# Side-chain swaps in a minibinder against a Vibrio DUF4198 protein

The target is a DUF4198 domain-containing protein from Vibrio.

Target sequence: MKTLYTTMLATLVFSTAAMASTSTGIKLDVISHVSDQAVVKVTQDGQPLANYPVEIKGLGEQNRMTDENGQLVVSNAAGSGSKYILTVEDAQGQQVSEQVFLKNKRQ

Starting binder sequence: SREEIDRINRSLTRLAKRYLREHGYYGLLPEVFIEPEEGTVTLYIFTLRPLTEEDERVIAEAAEEVKRVVGVEIFVEHHQYINPQ

Here is the predicted structure of the unmutated complex.
């Protein structure tokens, strides 16, 4: 009876270059931008990514989820016009970002 | 503080708006944004339409007015609104 001791240490050999180059099928697009609001859409290879996490930096940090159509509404809650950076991460850890400047909310 | 930044942004935005209105221009919607950590000031111009050469001249004039007050170079960014369909 032989006892086999298998260690999966070969996982440290993931060459980041080859796999990273195949990870860019995810897209983040601003599909509407009016005044203090924008709508963004997340797709992968042309298909909407529903319930997909989006990081939003601008007035602090938020994590939001896309809707059933892969869309998300971003609104300016600051006291002046402000810049927001939206980031999505694919399954390989590659990030895609979009920046949007949203106007001050009217009083 | 964020509140202080907001006040400065609103004040500079008001300056840019006043300049544009005094010159009879209403189709350019300005917002001035400071980033103290980066040391930058940006004049954002929003429109419902693409910029014309006249628009570019007027924007440059408004940027010079803001520059006179803040004492540093101003970045200008144009964003045309994207209406939902």
């Amino acid at each position: 009876m032989k006892t086999l001791y298998t260690t999966m240490l070969a996982t440290l050999v993931f060459s980041t270059a080859a796999m990273a180059s195949t990870s860019t099928g995810i897209k983040l697009d601003v599909i509407s931008h009016v005044s203090d609001q924008a709508v963004v859409k997340v797709t992968q290879d042309g298909q909407p990514l529903a319930n997909y996490p989006v990081e939003i930096k601008g007035l602090g940090e938020q994590n939001r989820m896309t809707d059933e159509n892969g869309q998300l509404v971003v609104s300016n809650a600051a006291g002046s016009g402000s810049k927001y950076i939206l980031t999505v991460e694919d399954a390989q850890g590659q990030q895609v970002s979009e920046q949007v400047f949203l106007k001050n909310k009217r009083q | 503080s964020r509140e202080e930044i907001d006040r400065i942004n609103r004040s500079l935005t008001r300056l840019a708006k006043r300049y544009l209105r005094e010159h009879g221009y209403y189709g350019l919607l300005p917002e001035v944004f400071i980033e103290p950590e980066e040391g930058t000031v940006t004049l954002y111009i929003f429109t419902l339409r693409p910029l014309t050469e006249e628009d570019e001249r007027v924007i440059a004039e408004a940027a010079e007015e803001v520059k006179r007050v803040v004492g540093v170079e101003i970045f200008v960014e144009h964003h045309q609104y994207i209406n939902p369909q």

Every structure and binding change described here is a computational prediction, and none has been observed experimentally.

## F33H+I82Q+N83W

With F33H+I82Q+N83W applied, binding to the target is predicted to be greatly reduced. In the starting design, F33 on the binder's first strand lies against target S82, K83 and F101. In the binder's C-terminal loop, I82 rests on target S32 and shares a main-chain hydrogen bond with target H33, while binder N83 only grazes the surface.

The variant has no reliable docking position, so its new contacts cannot be read. Making two hydrophobic side chains more polar is a plausible cost, but the three swaps cannot be separated. The start remains the running best.

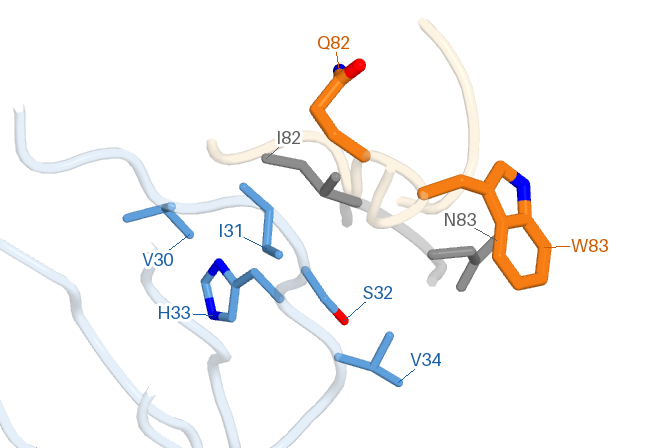
Binder swaps N83W and I82Q are laid onto the starting pose near target V30 to V34, with old side chains gray, new ones orange and target residues blue. Only one of the repeated predictions is pictured each time, with dashes for its possible hydrogen bonds; the discussion ignores those that don't recur across predictions.

## D6T+E31D+F33L

The D6T+E31D+F33L variant's modelled grip on the target is far looser than before. D6, on the binder's first helix, hydrogen bonds to target S80 and the backbone of G79. E31, on the binder's first strand, lies along target F101 and K103, forms a salt bridge with that lysine and hydrogen bonds to the backbone of N104.

No convincing complex emerges after the swaps. Threonine removes a charge, aspartate shortens the acid's reach and leucine gives up a flat ring, and any of these could be responsible. None is kept.

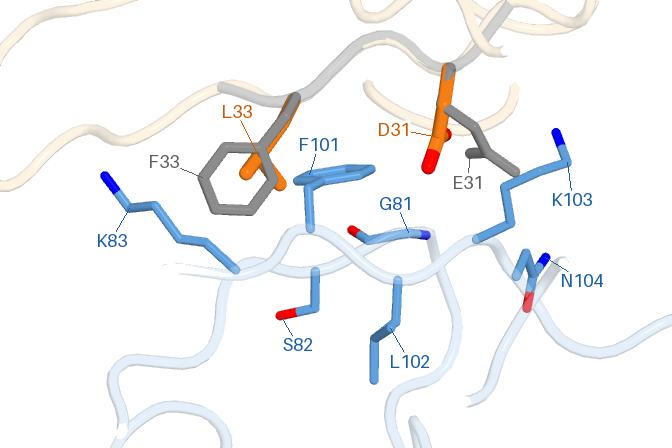
Binder swaps E31D and F33L are overlaid on the starting pose beside target G81 to K83 and F101 to N104.

## P30Q

For P30Q, the computed consequence is that binding worsens sharply. Binder P30 sits in the first strand and only brushes target K103, so its direct contacts do not explain why the variant cannot be placed with any certainty. Proline restricts the backbone, and it may help present the nearby binder residues E31 and F33 to the target. The proline stays.

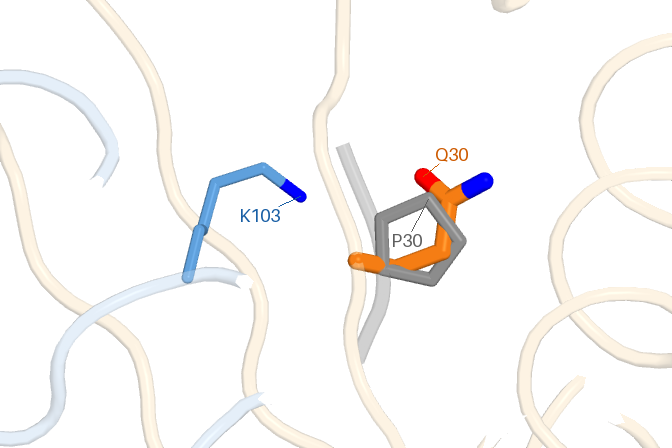
Binder swap P30Q is shown on the starting pose with target K103.

## D6E+I82L

D6E+I82L, applied to this binder, is predicted to yield a much looser binder of the target. Both swaps are chemically mild. Glutamate extends the acid that binder D6 offers to target G79 and S80 by one methylene, and leucine moves the branch point of the side chain resting on target S32.

Even so, the variant finds no dependable pose. A longer acid might overshoot its hydrogen-bond partners, though the pairing leaves the cause open. The running best is unchanged.

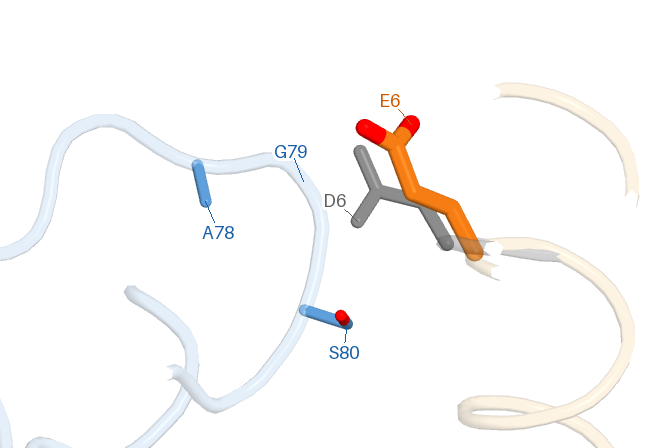
Binder swap D6E is laid onto the starting pose next to target A78, G79 and S80.

## R2S+D6T

As for R2S+D6T, predicted binding suffers badly. Both positions belong to the binder's first helix, where R2 leans on target L59 and hydrogen bonds to target S82, and D6 holds the target loop at G79 and S80.

Serine has little of arginine's reach, and a threonine hydroxyl is a limited substitute for a carboxylate. The helix may therefore lose its hold, although there is no trustworthy complex to inspect. Both swaps are dropped.

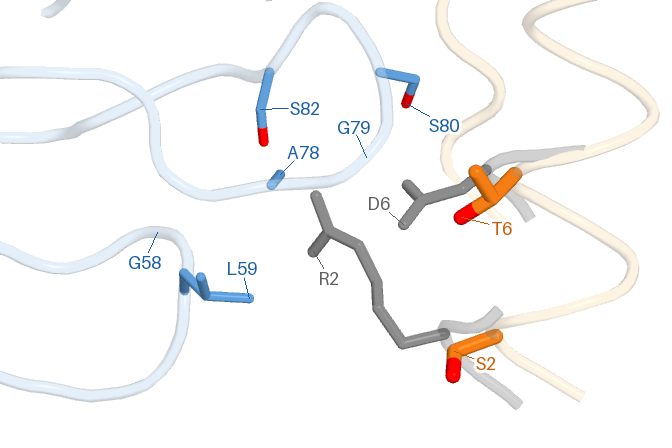
Binder swaps D6T and R2S appear on the starting pose with target G58, L59, G79, S80 and S82.

## F33I+I82V+P84A

With F33I+I82V+P84A applied, binding is expected to be much weaker. Binder F33 covers target S82, K83 and F101, while binder I82 and P84 both lean on target S32. Each replacement is still nonpolar but smaller, and the variant has no well-defined bound position. Lost contact surface is a reasonable guess, with no way to apportion it here. The start is still the running best.

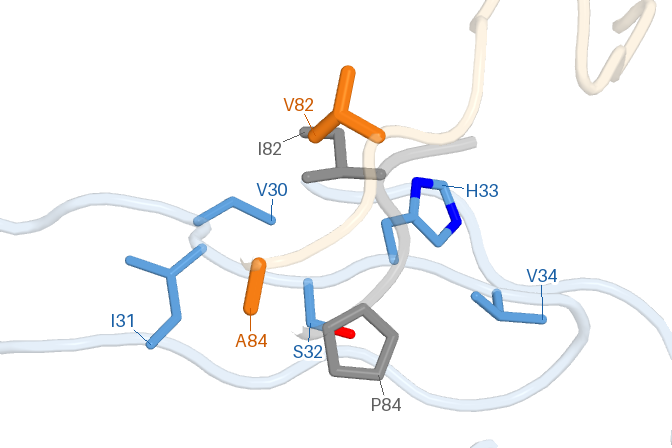
Binder swaps I82V and P84A are superposed on the starting pose along target V30 to V34.

## F33I

The F33I variant's predicted grip is far looser than the starting design's. This swap alone is enough to leave the docking uncertain, so the previous result does not require either loop swap.

A β-branched isoleucine probably cannot spread across target S82, K83 and F101 as the phenyl ring does. The histidine and leucine variants at binder position 33 fit a preference for a large nonpolar ring, though both carry other swaps. F33 is retained.

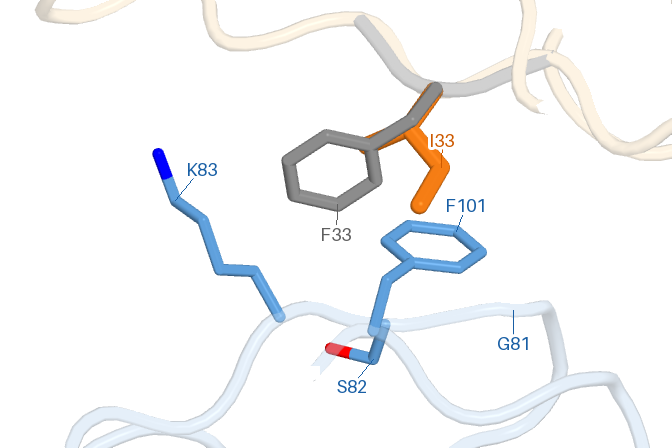
Binder swap F33I is set on the starting pose facing target G81, S82, K83 and F101.

## P30K+E31K

The modelled consequence of P30K+E31K is that binding worsens greatly. The binder loses its proline, and the acid that pairs with target K103 becomes a lysine. Repulsion between like charges is an obvious suspect, but no credible pose is available to show it. Since replacing P30 is already costly in P30Q, the charge reversal cannot take sole blame. Neither lysine is carried forward.

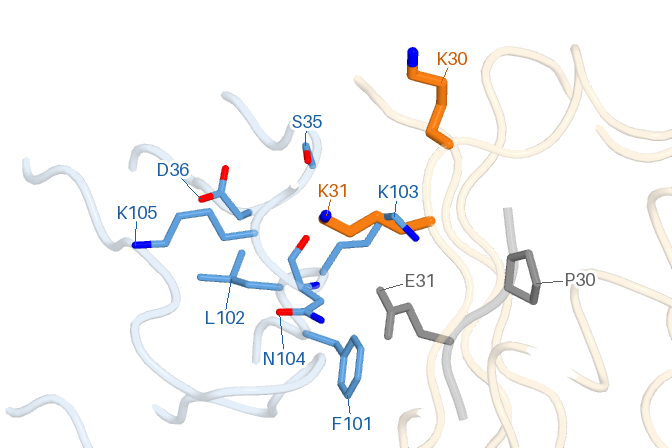
Binder swaps E31K and P30K are laid onto the starting pose near target S35, D36 and F101 to K105.

## F46Q

F46Q yields what is computed to be a far looser binder. F46 projects from the binder's second strand and nestles against target H33, F101 and K103, sharing target F101 with binder E31, F33 and Y44.

With glutamine there, the binder has no clear seat on the target. A flexible polar amide is presumably a poor replacement for a broad ring among two aromatic side chains and a lysine. The running best keeps F46.

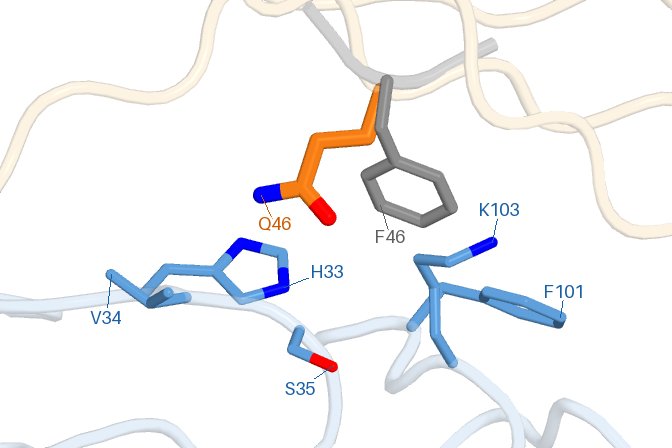
Binder swap F46Q is overlaid on the starting pose among target H33, V34, S35, F101 and K103.

## I82R

In the case of I82R, predicted binding suffers heavily. Binder I82 combines a contact on target S32 with a backbone hydrogen bond to target H33. Arginine could in principle make the same backbone bond, yet the variant gives no reliable complex. This suggests that a long, charged side chain is hard to accommodate where the two main chains meet. The swap is set aside.

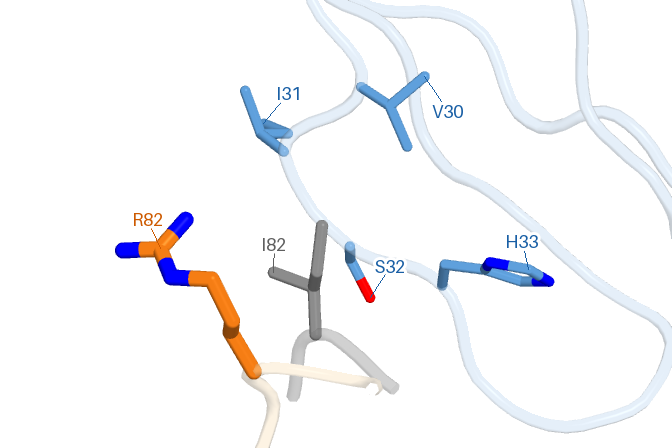
Binder swap I82R is shown on the starting pose beside target V30, I31, S32 and H33.

## R2V+P84N

With R2V+P84N applied, modelled binding is greatly reduced. The swaps fall at opposite ends of the binder chain, removing the arginine that reaches target L59 and S82 and the proline that rests on target S32. The placement of the variant is unresolved. A lost helix contact, a more flexible tail or both could account for that, and the start remains the running best.

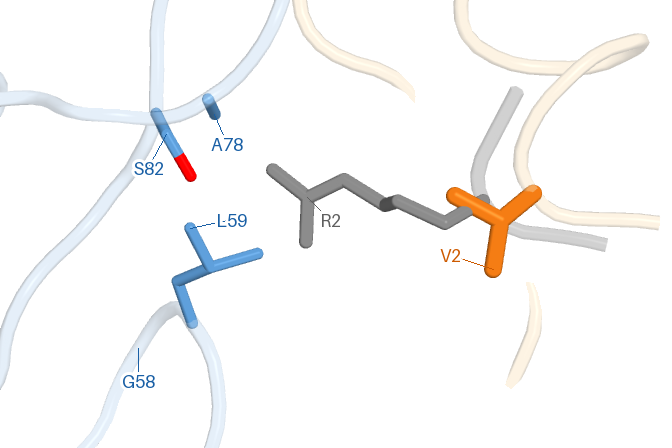
Binder swap R2V, from the paired variant, is laid onto the starting pose near target G58, L59, A78 and S82.

## E31N

The E31N variant's computed grip on the target is much looser than before. Binder E31 stretches along target F101 and K103, pairing with the lysine's charge and reaching the backbone of target N104. Asparagine is both shorter and neutral, and with it no convincing complex forms. The aspartate and lysine variants, although they carry other swaps, fit the inference that this site needs length and negative charge together. The glutamate is kept.

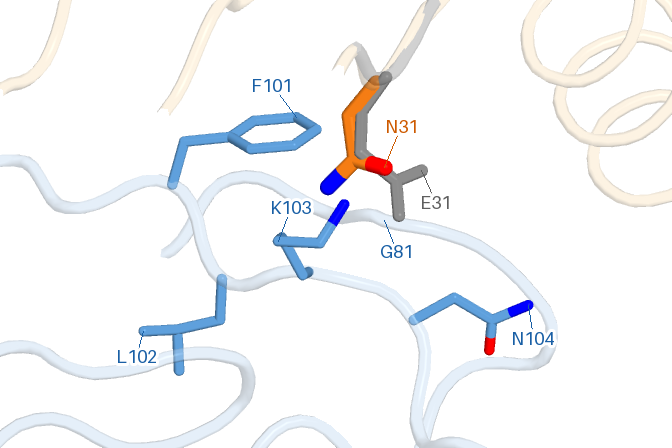
Binder swap E31N is overlaid on the starting pose with target G81 and F101 to N104.

## R2V

For R2V alone, the prediction is that binding worsens sharply, even with binder P84 in place. Again no dependable docking solution appears. Valine is nonpolar, like target L59, but it is short and has no side-chain donor for target S82. Together with the serine variant, this suggests that binder position 2 benefits from a long side chain with a hydrogen-bonding tip. R2 stays.

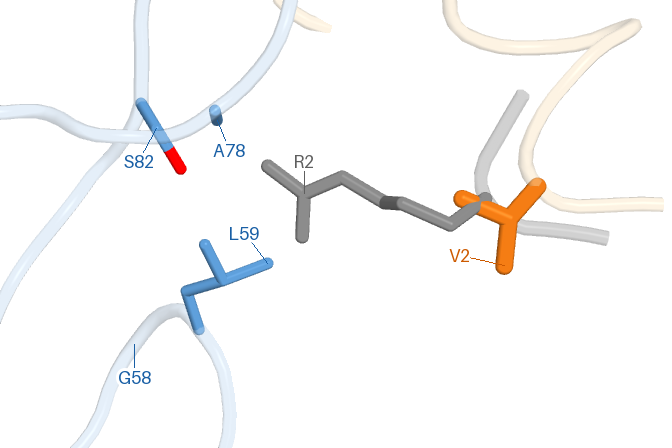
The single binder swap R2V is set on the starting pose beside target G58, L59, A78 and S82.

## E35D+N83L

E35D+N83L, applied to this binder, is predicted to yield a far tighter binder of the target. On the binder's first strand, D35 keeps the salt bridge that E35 makes with target K83. In the binder's tail, L83 only skims target I31, S32 and V34, as the asparagine does.

The difference shows elsewhere, as the binder shifts on the target and its E38 forms a second salt bridge with target K83. The shorter acid may favor that arrangement, or leucine may suit the partly nonpolar surface better, but neither swap is tested alone. Both enter the new running best.

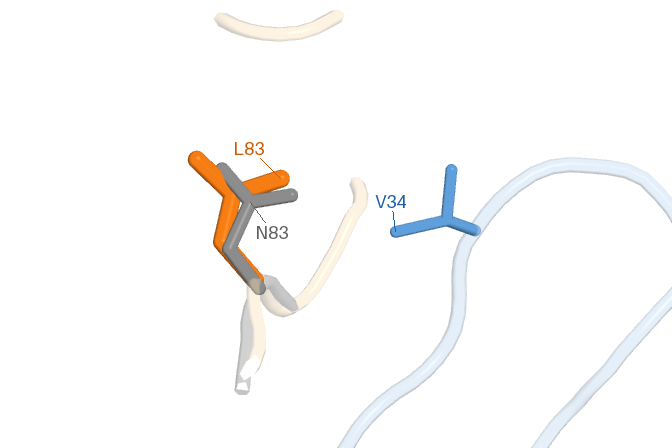
Binder swap N83L is shown beside target V34, with the old binder laid onto the new pose.

## K17E

On the matter of K17E, modelled binding improves. This position on the binder's first helix makes no lasting target contact as either lysine or glutamate, and elsewhere binder R2 loses a hydrogen bond to the backbone of target G58. The contacts therefore do not explain the gain. A more negative binder might suit a site bearing target K83 and K103, but that is conjecture. K17E joins E35D and N83L in the running best.

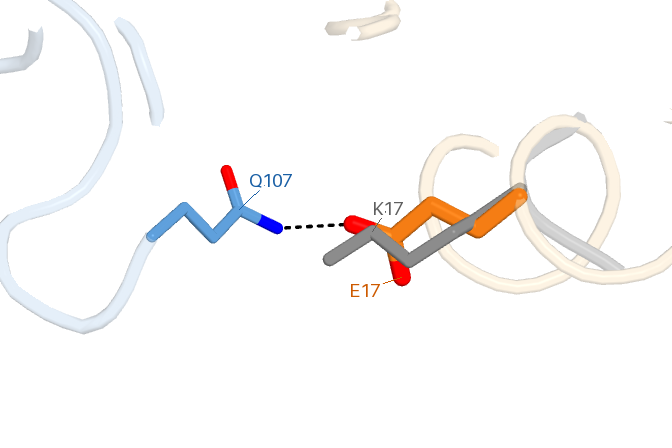
Binder swap K17E is shown with target Q107.

## I82N

With I82N applied, binding is expected to be greatly reduced. Binder N82 keeps the contact with target S32 and the main-chain bond to target H33, and even adds hydrogen bonds to target I31 and S32. Meanwhile, binder P84 comes away from target S32.

The new bonds may not repay the cost of stripping water from an amide and giving up nonpolar contact. That reading also fits the glutamine and arginine variants at this position. The running best is unchanged.

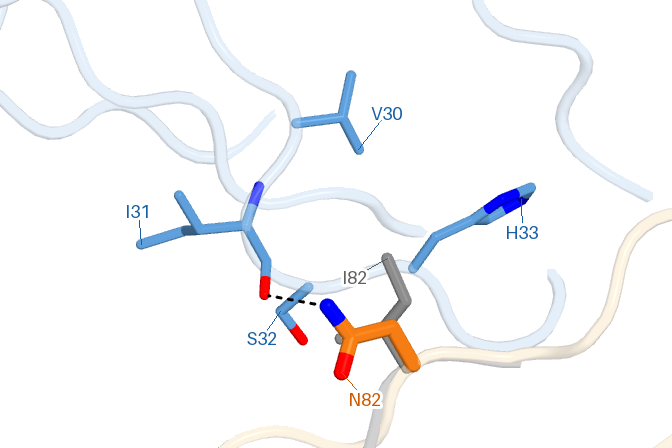
Binder swap I82N appears along target V30 to H33, with the old binder laid onto the new pose.

## Y44H+I82L+L83F

The Y44H+I82L+L83F variant's predicted grip on the target is tighter than before. On the binder's second strand, H44 rests on target F101 as the tyrosine does. Binder L82 keeps its contacts with target S32 and H33 and now reaches target I31, while binder F83 settles onto target V34, which leucine only grazes. Binder E31 also gains contact with target N104, including a backbone hydrogen bond, but leaves target G81. Binder P30 loses a backbone bond to target K103, and binder Y81 leaves target H33.

Fuller nonpolar coverage by the tail is a plausible source of the gain, though no swap is isolated. I82L also appears in the much poorer D6E+I82L variant, so the result seems to depend on what accompanies it. All three swaps are kept.

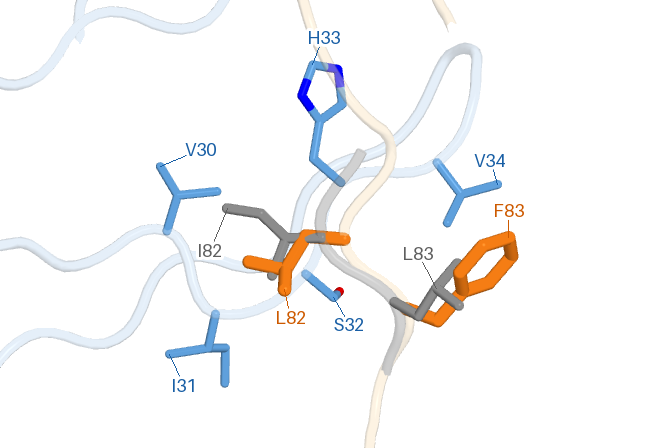
Binder swaps I82L and L83F are shown against target V30 to V34.

## The final design and what the target wants

The overall best carries K17E+E35D+Y44H+I82L+N83F relative to the start. It is predicted to bind far better, with a confidently modelled interface.

Final binder sequence: SREEIDRINRSLTRLAERYLREHGYYGLLPEVFIDPEEGTVTLHIFTLRPLTEEDERVIAEAAEEVKRVVGVEIFVEHHQYLFPQ

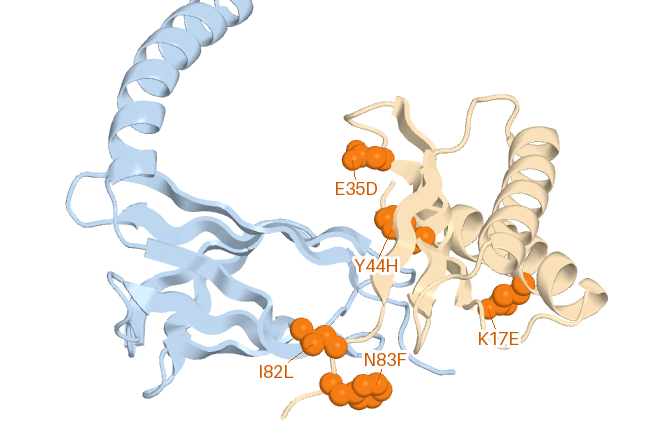
The whole final complex is shown with the target in pale blue, the binder in pale orange and the side chains that differ from the start as orange spheres.

The predictions favor rings around target F101, with phenylalanine at binder positions 33 and 46 and histidine or tyrosine at 44. They favor acids facing the nearby lysines, with a full-length binder E31 for target K103 and binder D35 and E38 for target K83. On the binder's first helix, R2 supplies the reach to target L59 and S82, while D6, N9 and R10 hydrogen bond to the target loop at G79 and S80. Along target I31 to V34, the preference is for a backbone hydrogen bond flanked by nonpolar side chains, as binder L82, F83 and P84 provide.

The same predictions argue against shortening binder R2, replacing D6 or P30, shortening or neutralizing E31, removing the ring of F33 or F46, and putting a polar or charged side chain at binder position 82. The evidence for D6 is the least direct, since it changes only alongside other swaps.